# Side-chain substitutions in a minibinder against a bacterial nucleotidyltransferase

Target nucleotidyltransferase: MIDALDIDLAPVVAEQPDPVLFATVSGAHLYGFPSRDSDVDLRGVHLLPTADLLGLREPAETRSRMWDRDGVEMDLVTHDLRKFVRLMLRRNGYVLEQLLSPLVVHTTDAHRELAALAPGVLTGHHAHHYRGFANTQWRLFAKTGELKPLLYTFRVLLTGIHLMRSGEVQAHLPTLLGEVAEAPGCLPELIAAKTEAEHGAAEVEHARVEADAERLHGLLDEAQAASALPDMASAHDALHDLVVRVRLDG

Starting minibinder, 63 residues: SKRVEALEDFLQSDDRKDFELFKILLRSFQKDHPELFTEEMKDRVKKLLKKLKKEEEEEEKKN

Modelled complex:
């Protein structure tokens, strides 16, 4: 349960116009550096009505809504089941982090089935996702000097390194500090600073954190090259069958 | 201004090649820096997303 949020999230799920197969919390709460003002990033999968997919209407496959609730920004994004599975098969680490998040607001048998199939979509090429995300966040940090993109840079690099080495999708930065011995020593202080303020400048020496980021990029390359993860997903047909069965039963 | 420069660099970057990741990062910009998203910027973003969606659909048809 997500007791630390002080917000009852179950009504948000219940208000959705289509059945929700799962809803989890992502973002800073998942990553382990929330502040009092951090958004609640609610992510999940809904199931569009079969009739809407068979008829003449073409409903959107993604729903998103942002709103304020008691001074906290709520950020909801759900994908239809078919769209979500396509993203899983496109080496998308972000949706895997959402699927496997321990911050579960709502779950169904379909959620558990998807999670059980997640190992079958993991490949060594997922390193490209984490490298790309890190490069984007680093560029933002380099321009703005802000703490949040710096933490995101380090978090995704450590997630990627750990994934290549162990096959585990771990998005929680404090946990990663214990799992990846090479984690930069500045991270505990940066996490603490983020907890004090959602937005703000990183109080770091740029050359030092740049060297740390470059070193972690190198470690990601090394971990990818040594990874036991396969070149191709093995779960495509099982995921296809799951989507069809759930769609027809719903 | 540095936040504006970061957004402009992002909108012109190769990150656009992964449309779903690009949308995730763009949403993060919108949430973190809503002051950057004037009506003019919102229109630019809307047009860019429409263009990128068409490009993704064209690539899927080739595969």
């Amino acid at each position: 349960m997500i007791d630390a949020l002080d917000i009852d999230l179950a009504p948000v799920v219940a208000e959705q116009p289509d059945p929700v197969l799962f809803a989890t919390v992502s973002g800073a709460h998942l990553y382990g550096f929330p502040s009092r003002d951090s958004d609640v990033d609610l992510r999940g999968v809904h199931l569009l009505p079969t009739a809407d997919l068979l008829g003449l209407r073409e409903p959107a496959e993604t729903r998103s809504r942002m709103w304020d609730r008691d001074g906290v920004e709520m950020d909801l994004v759900t994908h239809d089941l078919r769209k979500f599975v396509r993203l899983m098969l496109r080496r998308n680490g972000y949706v895997l982090e959402q699927l496997l998040s321990p911050l579960v607001v709502h779950t169904t048998d379909a959620h558990r089935e998807l999670a059980a199939l997640a190992p079958g979509v993991l490949t060594g090429h997922h390193a490209h996702h984490y490298r790309g995300f890190a490069n984007t966040q680093w560029r933002l940090f380099a321009k703005t000097g802000e703490l949040k993109p710096l933490l995101y840079t380090f978090r995704v690099l450590l997630t990627g390194i750990h994934l290549m080495r162990s096959g585990e999708v771990q998005a929680h930065l404090p946990t990663l500090l214990g799992e990846v011995a090479e984690a930069p020593g500045c991270l505990p202080e940066l996490i603490a600073a983020k907890t004090e303020a959602e937005h703000g400048a990183a109080e770091v020496e740029h050359a030092r954190v740049e060297a740390d980021a470059e070193r972690l990029h190198g470690l990601l390359d090394e971990a990818q090259a040594a990874s036991a993860l396969p070149d191709m997903a093995s779960a495509h047909d099982a995921l296809h069958d799951l989507v069809v069965r759930v769609r027809l039963d719903g | 201004s540095k936040r504006v420069e970061a957004l402009e660099d992002f909108l012109q970057s190769d990150d656009r090649k992964d449309f779903e990741l690009f949308k995730i990062l763009l949403r993060s910009f919108q949430k973190d820096h809503p002051e950057l998203f004037t009506e003019e910027m919102k229109d630019r973003v809307k047009k860019l997303l429409k263009k990128l969606k068409k490009e993704e659909e064209e690539e899927e048809k080739k595969n």

The binder had three helices, and the second made most of the contacts. It lay across a largely nonpolar target surface formed by Tyr94, Phe133, Thr136 and Leu140, and reached an acidic cluster of target Asp39, Asp41 and Asp75 beside Met66. Helix 1 ran past target Lys143 and Glu146, while helix 3 approached target Arg90.

All structures and binding effects described here were computed, and none was measured. Each variant was made from, and compared with, the best design at that point, called the parent sequence. Substitutions always refer to the binder.

## Helix 2 and its charged partners

The substitution D32G decreased predicted affinity. Binder Asp32, at the end of helix 2, had formed a salt bridge with target Lys148 and rested against target His199. The variant could not be placed reliably on the target. Glycine offers neither a charge nor a side chain for packing, and it destabilizes helices, so any of these effects may have contributed.

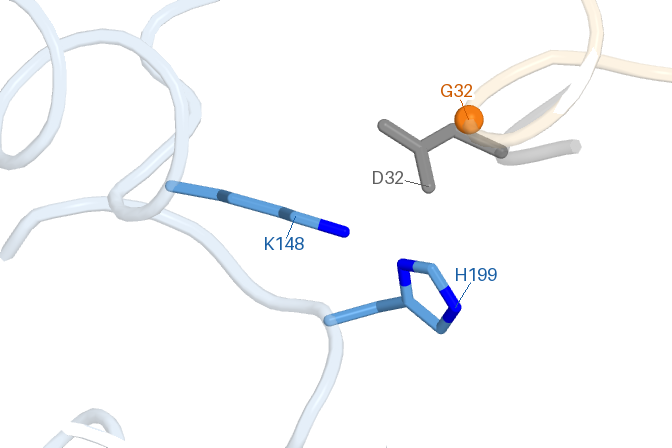
D32G beside target Lys148 and His199, with the old side chain in gray, the new residue in orange and target residues in blue. These views use one predicted model apiece and draw its polar contacts as dashes; the text follows the consensus of the predictions, so the two can differ.

Predicted affinity also fell with E20S and K31R together. Binder Glu20 had paired with target Lys83 and touched Leu87, while binder Lys31 had formed salt bridges with the acidic cluster. Serine cannot make a salt bridge, and arginine keeps the positive charge but changes its shape and reach. No dependable binding pose emerged, and either substitution could have been responsible.

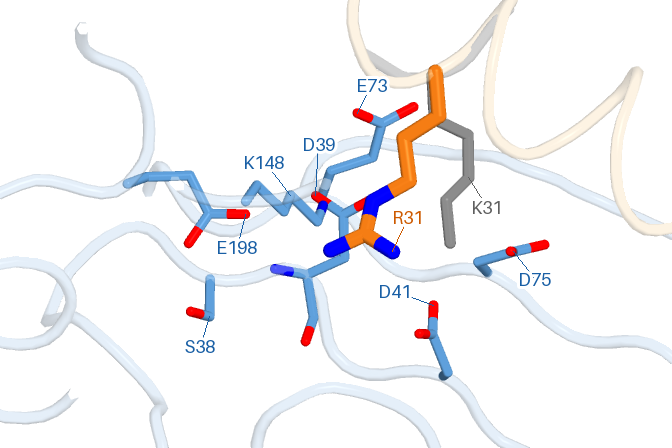
K31R, overlaid on the parent pose, near target Asp39, Asp41 and Asp75.

Combining D9E, F29V and K31Y caused a large decrease in predicted affinity. In the parent sequence, binder Asp9 had paired with target Lys143, binder Phe29 had covered target Leu140, and binder Lys31 had faced the acidic cluster. The variant's placement was uncertain. Valine may have been too short to reach the leucine, or tyrosine too bulky among the aspartates, but neither was tested alone.

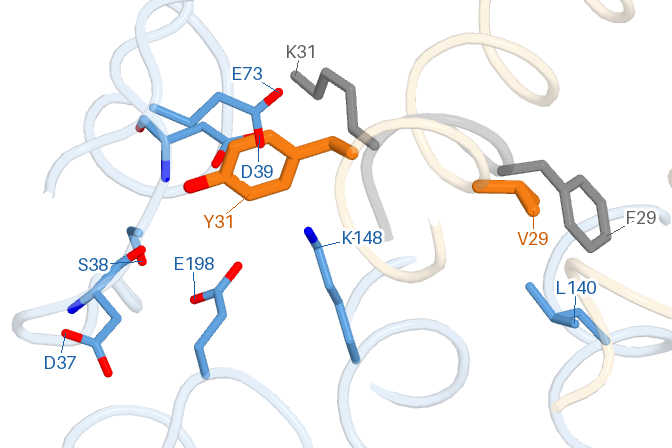
K31Y and F29V, overlaid on the parent pose, with target Asp39, Glu73, Leu140 and Lys148.

The variant carrying D32T and E60Y had much lower predicted affinity and no well-defined pose. It removed the charges behind the salt bridges from binder Asp32 to target Lys148 and from binder Glu60 to target Arg90. Taken with D32G, the result suggested that position 32 benefited from an acidic side chain.

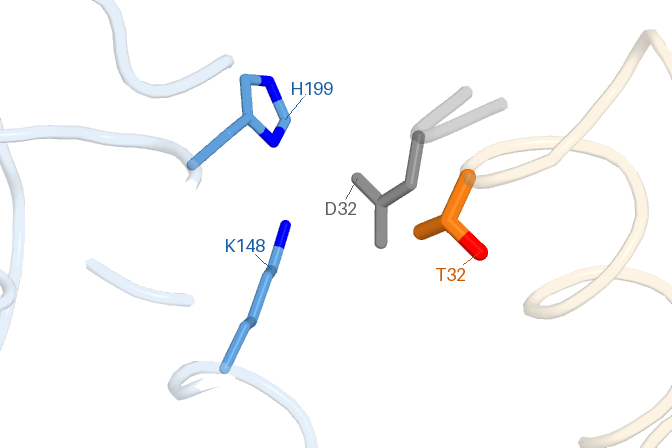
D32T next to target Lys148 and His199.

With R27W and H33A, predicted affinity dropped sharply. Binder Arg27 had stretched over target Met66 and Val77 and paired with target Asp75, whereas binder His33 had only grazed target Glu146. A rigid indole may have fitted poorly where the flexible arginine lay. The complex could not be modelled with confidence, however, and the lost histidine ring may also have mattered.

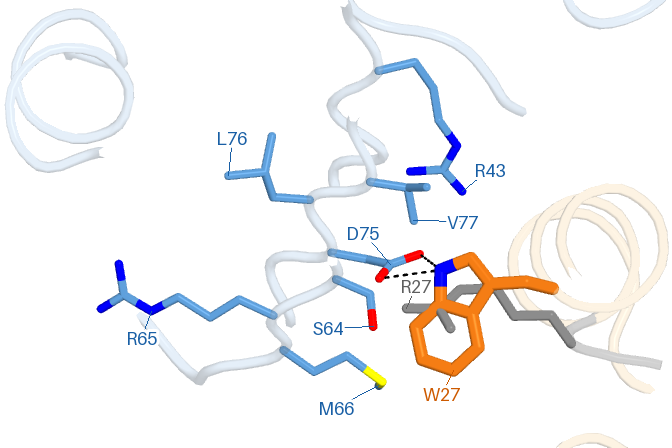
R27W among target Arg43, Met66, Asp75 and Val77.

## The flanking contacts and the nonpolar center

On its own, E60G left predicted affinity essentially unchanged, and the parent sequence was retained. Binder Glu60 had formed a salt bridge with target Arg90, and glycine made no lasting contact in its place. This helix 3 pairing therefore appeared dispensable, which pointed to D32T as the likelier cause of the loss seen with D32T and E60Y.

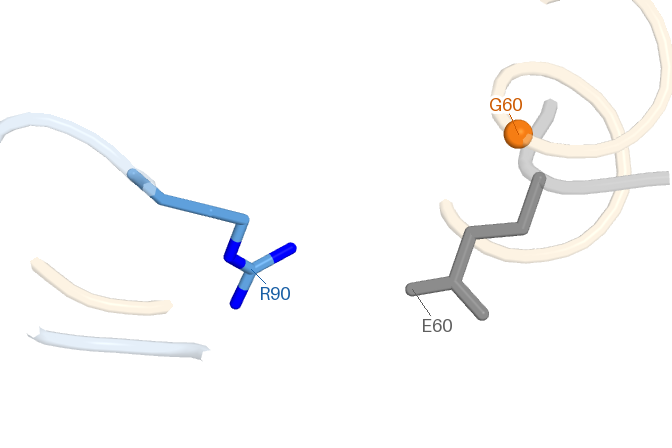
E60G opposite target Arg90.

Pairing R27M with F29Y decreased predicted affinity. Binder Met27 kept none of the arginine's steady contacts, while binder Tyr29 still lay against target Leu140. Elsewhere, binder Ala6 gained contact with that leucine and binder Asp15 lost its packing against target Thr136. Because the ring contact at position 29 survived, the disengagement of position 27 from target Asp75 and its neighbors seemed the more plausible cause.

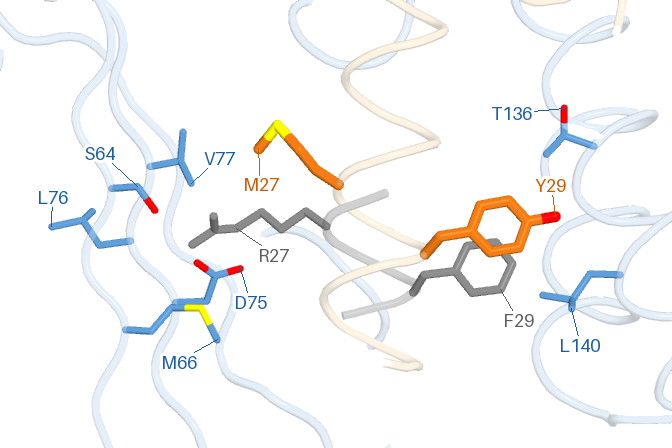
R27M and F29Y with target Met66, Asp75, Val77, Thr136 and Leu140.

E5Y and L25K together lowered predicted affinity steeply. Binder Glu5 had paired with target Lys143, and binder Leu25 had nestled against target Phe133 and Thr136. No reliable pose was found for the variant. Burying a lysine charge against that surface would probably be costly, although the effect could not be separated from the loss of the glutamate.

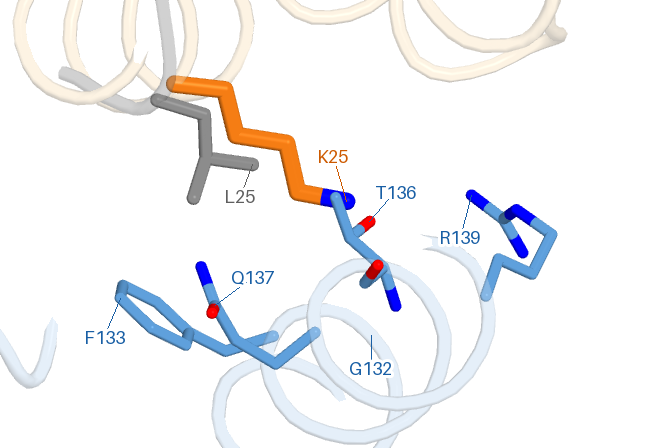
L25K, overlaid on the parent pose, near target Phe133, Thr136 and Gln137.

D15G with E56D increased predicted affinity, and this variant became the parent sequence. Binder Asp15, in the loop before helix 2, had hydrogen-bonded to target Thr136 and paired with target Arg139; glycine gave up these contacts. Binder Asp56 preserved the glutamate's salt bridge to target Arg90. The contacts thus did not explain the gain. Glycine may have relaxed the loop, but neither substitution was isolated.

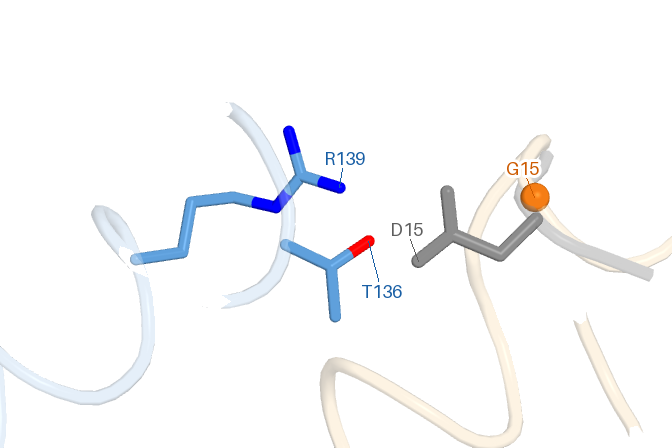
D15G beside target Thr136 and Arg139.

Introducing E20R, I24T and L25R greatly decreased predicted affinity and left the binding pose unresolved. Binder Glu20 had paired with target Lys83, which an arginine would be expected to repel. Binder Ile24 and Leu25 had together covered target Tyr94, Phe133 and Thr136. Their polar and charged replacements probably suited that surface poorly, so all three substitutions were plausible contributors.

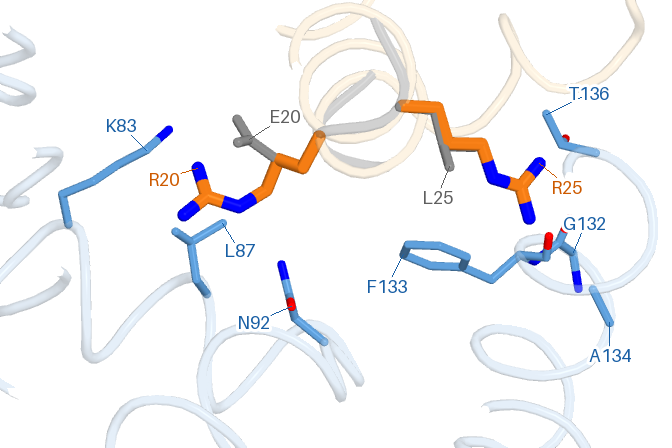
E20R and L25R, overlaid on the parent pose, with target Lys83, Leu87, Phe133 and Thr136.

For I24H, K31D and D56W, the decrease in predicted affinity was again large. Binder Ile24 had contacted target Tyr94 and Phe133, binder Lys31 the acidic cluster, and binder Asp56 target Arg90. Without a trustworthy pose, the cause could only be inferred. An aspartate at position 31 would face like charges, while the other substitutions made a nonpolar contact more polar and removed a salt bridge.

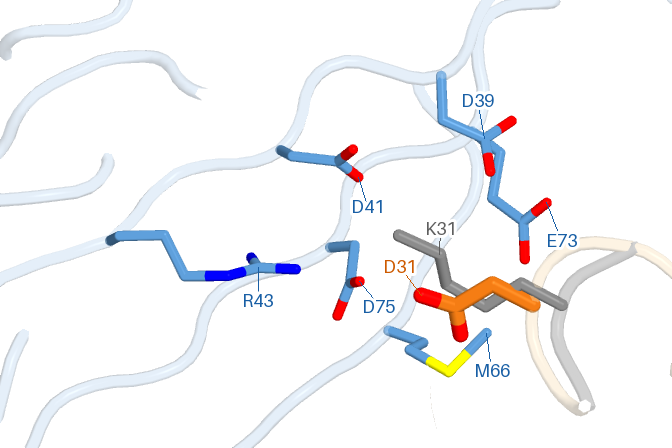
K31D among target Asp39, Asp41, Arg43 and Asp75.

## The end of helix 2 and the adjoining loop

The single substitution H33Y produced a large increase in predicted affinity and was carried forward. Binder His33 had made only marginal contact with target Glu146. Tyr33 packed against both Leu140 and Glu146 of the target and formed a hydrogen bond to the glutamate. The longer side chain apparently suited this mixed surface, offering a ring to the leucine and a hydroxyl to the acidic residue.

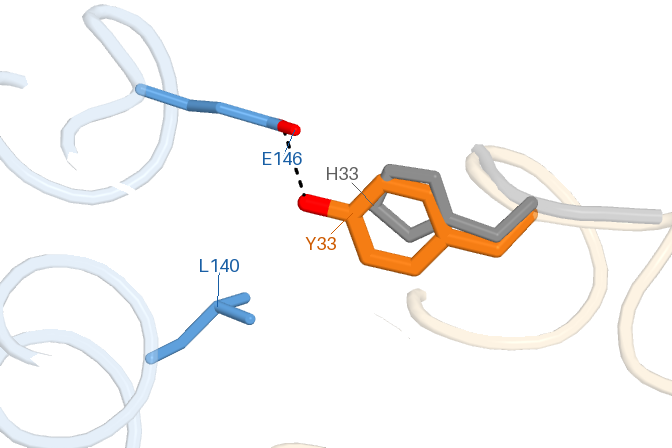
H33Y with target Leu140 and Glu146.

Predicted affinity rose with S28M and K46E, and both entered the parent sequence. Binder Ser28 had scarcely reached target Gln137, whereas Met28 extended to target Phe133 and Tyr152. Binder position 46, in helix 3, had no stable target contact before or after. Flexible, nonpolar methionine packs well against aromatic rings and was the likelier source of the gain, though an indirect effect of K46E remained possible.

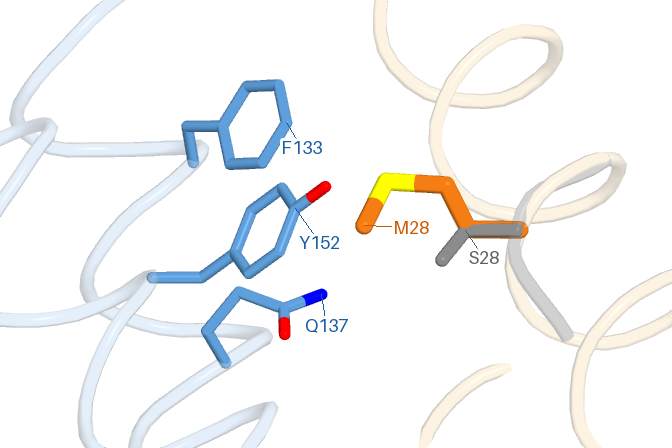
S28M near target Phe133, Gln137 and Tyr152.

K31S made no appreciable difference to predicted affinity and was not adopted. Binder Lys31 had formed salt bridges with target Asp39, Asp41 and Asp75 and leaned on Met66; serine offered only a hydrogen bond to target Asp39. The lysine's net contribution therefore seemed small, perhaps because the cost of shedding water and its nearness to positively charged target Arg43 offset the attraction.

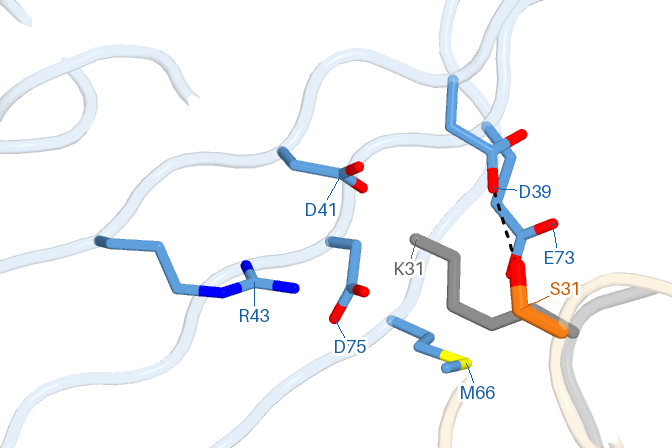
K31S facing target Asp39, Asp41, Arg43 and Asp75.

## Contacts along helices 1 and 2

A variant with D9R, L21I and K31H showed a steep decrease in predicted affinity. Binder Arg9 still touched target Arg139 but lost the aspartate's salt bridge to it, and sat near the like charge of target Lys143. Binder Ile21 contacted target His129 in place of Gly132 and Phe133. Binder His31 kept the lysine's packing but traded its salt bridges for a hydrogen bond to target Asp39.

Binder Lys2 and Glu5 also gained contacts with target Lys143, while binder Asp32 lost its contact with target His199 and its closeness to Glu198. Since serine had been tolerated at position 31, charge repulsion at position 9 and displaced packing at 21 were the more likely causes.

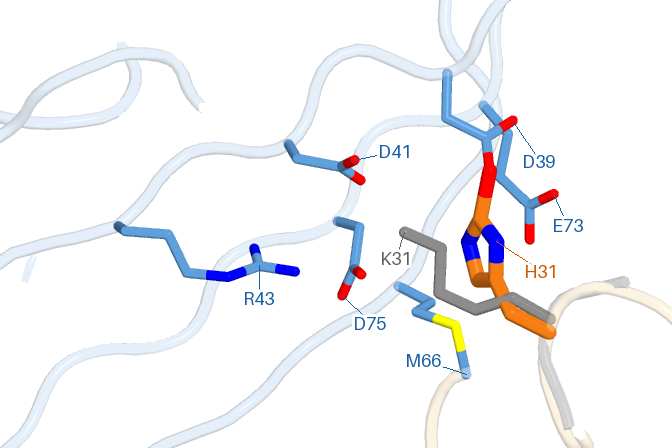
K31H with target Asp39, Asp41, Met66 and Asp75.

Together, G15V, I24Y and R27H increased predicted affinity, giving a new parent sequence. Binder Tyr24 retained the isoleucine's contacts with target Tyr94 and Phe133 and added a hydrogen bond to target Tyr31. Binder His27 stayed against target Met66, gave up Val77, and exchanged the salt bridge to target Asp75 for a hydrogen bond, without the arginine's like-charge approach to target Arg43.

Binder Val15 only brushed target Gly132 and Thr136. Target Tyr94 additionally gained a backbone hydrogen bond with binder Glu20 and packing from binder Leu21. A closer fit of helix 2 probably accounted for the increase, but no single substitution could be credited.

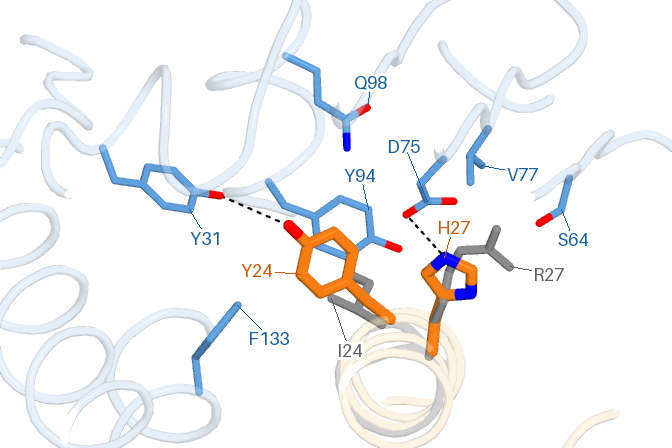
R27H and I24Y with target Tyr31, Asp75, Tyr94 and Phe133.

Predicted affinity stayed about level with K2Y and S13Q, so neither was kept. Binder Tyr2 maintained the lysine's contact with target Lys143 but not Thr144. Binder Gln13 hydrogen-bonded to target Thr136 and lay against target Arg139, which serine had hardly reached, while binder Asp32 lost contact with target His199. These gains and losses may have cancelled, or each may have mattered little.

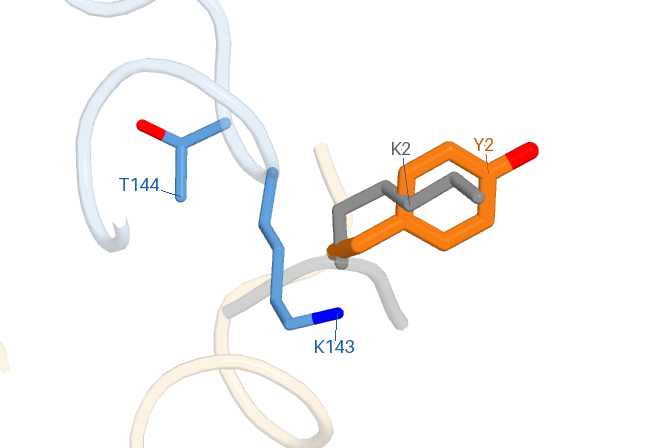
K2Y beside target Lys143 and Thr144.

## The interface as a whole

The best design carried D15V, I24Y, R27H, S28M, H33Y, K46E and E56D relative to the starting minibinder, and its predicted affinity was far higher. Its interface was modelled with confidence.

Best sequence: SKRVEALEDFLQSDVRKDFELFKYLLHMFQKDYPELFTEEMKDRVEKLLKKLKKEDEEEEKKN

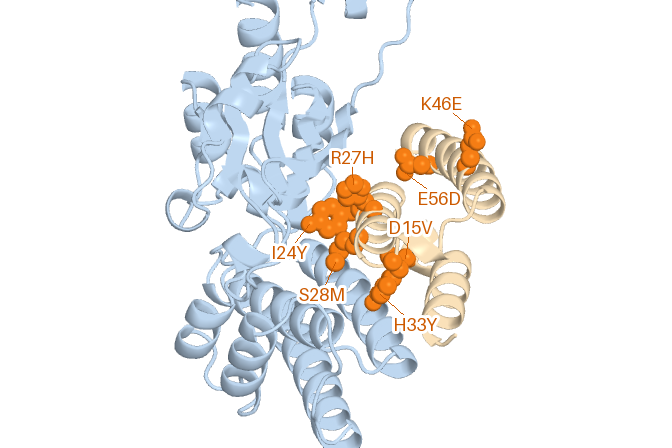
The whole final complex, with the target in pale blue, the binder in pale orange and side chains that differ from the start as orange spheres.

The predictions favored a binder whose second helix presented nonpolar and aromatic side chains to target Tyr94, Phe133, Leu140 and Tyr152. Binder Leu21, Tyr24, Leu25, Met28 and Phe29 supplied that face. The clearest individual preferences were for tyrosine at binder position 33, spanning target Leu140 and Glu146, and for retaining aspartate at position 32, opposite target Lys148. Combined substitutions also supported, less directly, an acid at position 20 near target Lys83 and a compact hydrogen-bonding residue at position 27 near target Asp75.

Variants were disfavored when they included a positive charge at binder position 9, 20 or 25, threonine or histidine at 24, or an acid, a ring or arginine at 31, although none of these was tested alone. Salt bridges at positions 15, 31 and 60 appeared expendable. Overall, the predictions favored broad nonpolar packing bordered by well-matched polar groups over simply keeping as many charge pairs as possible.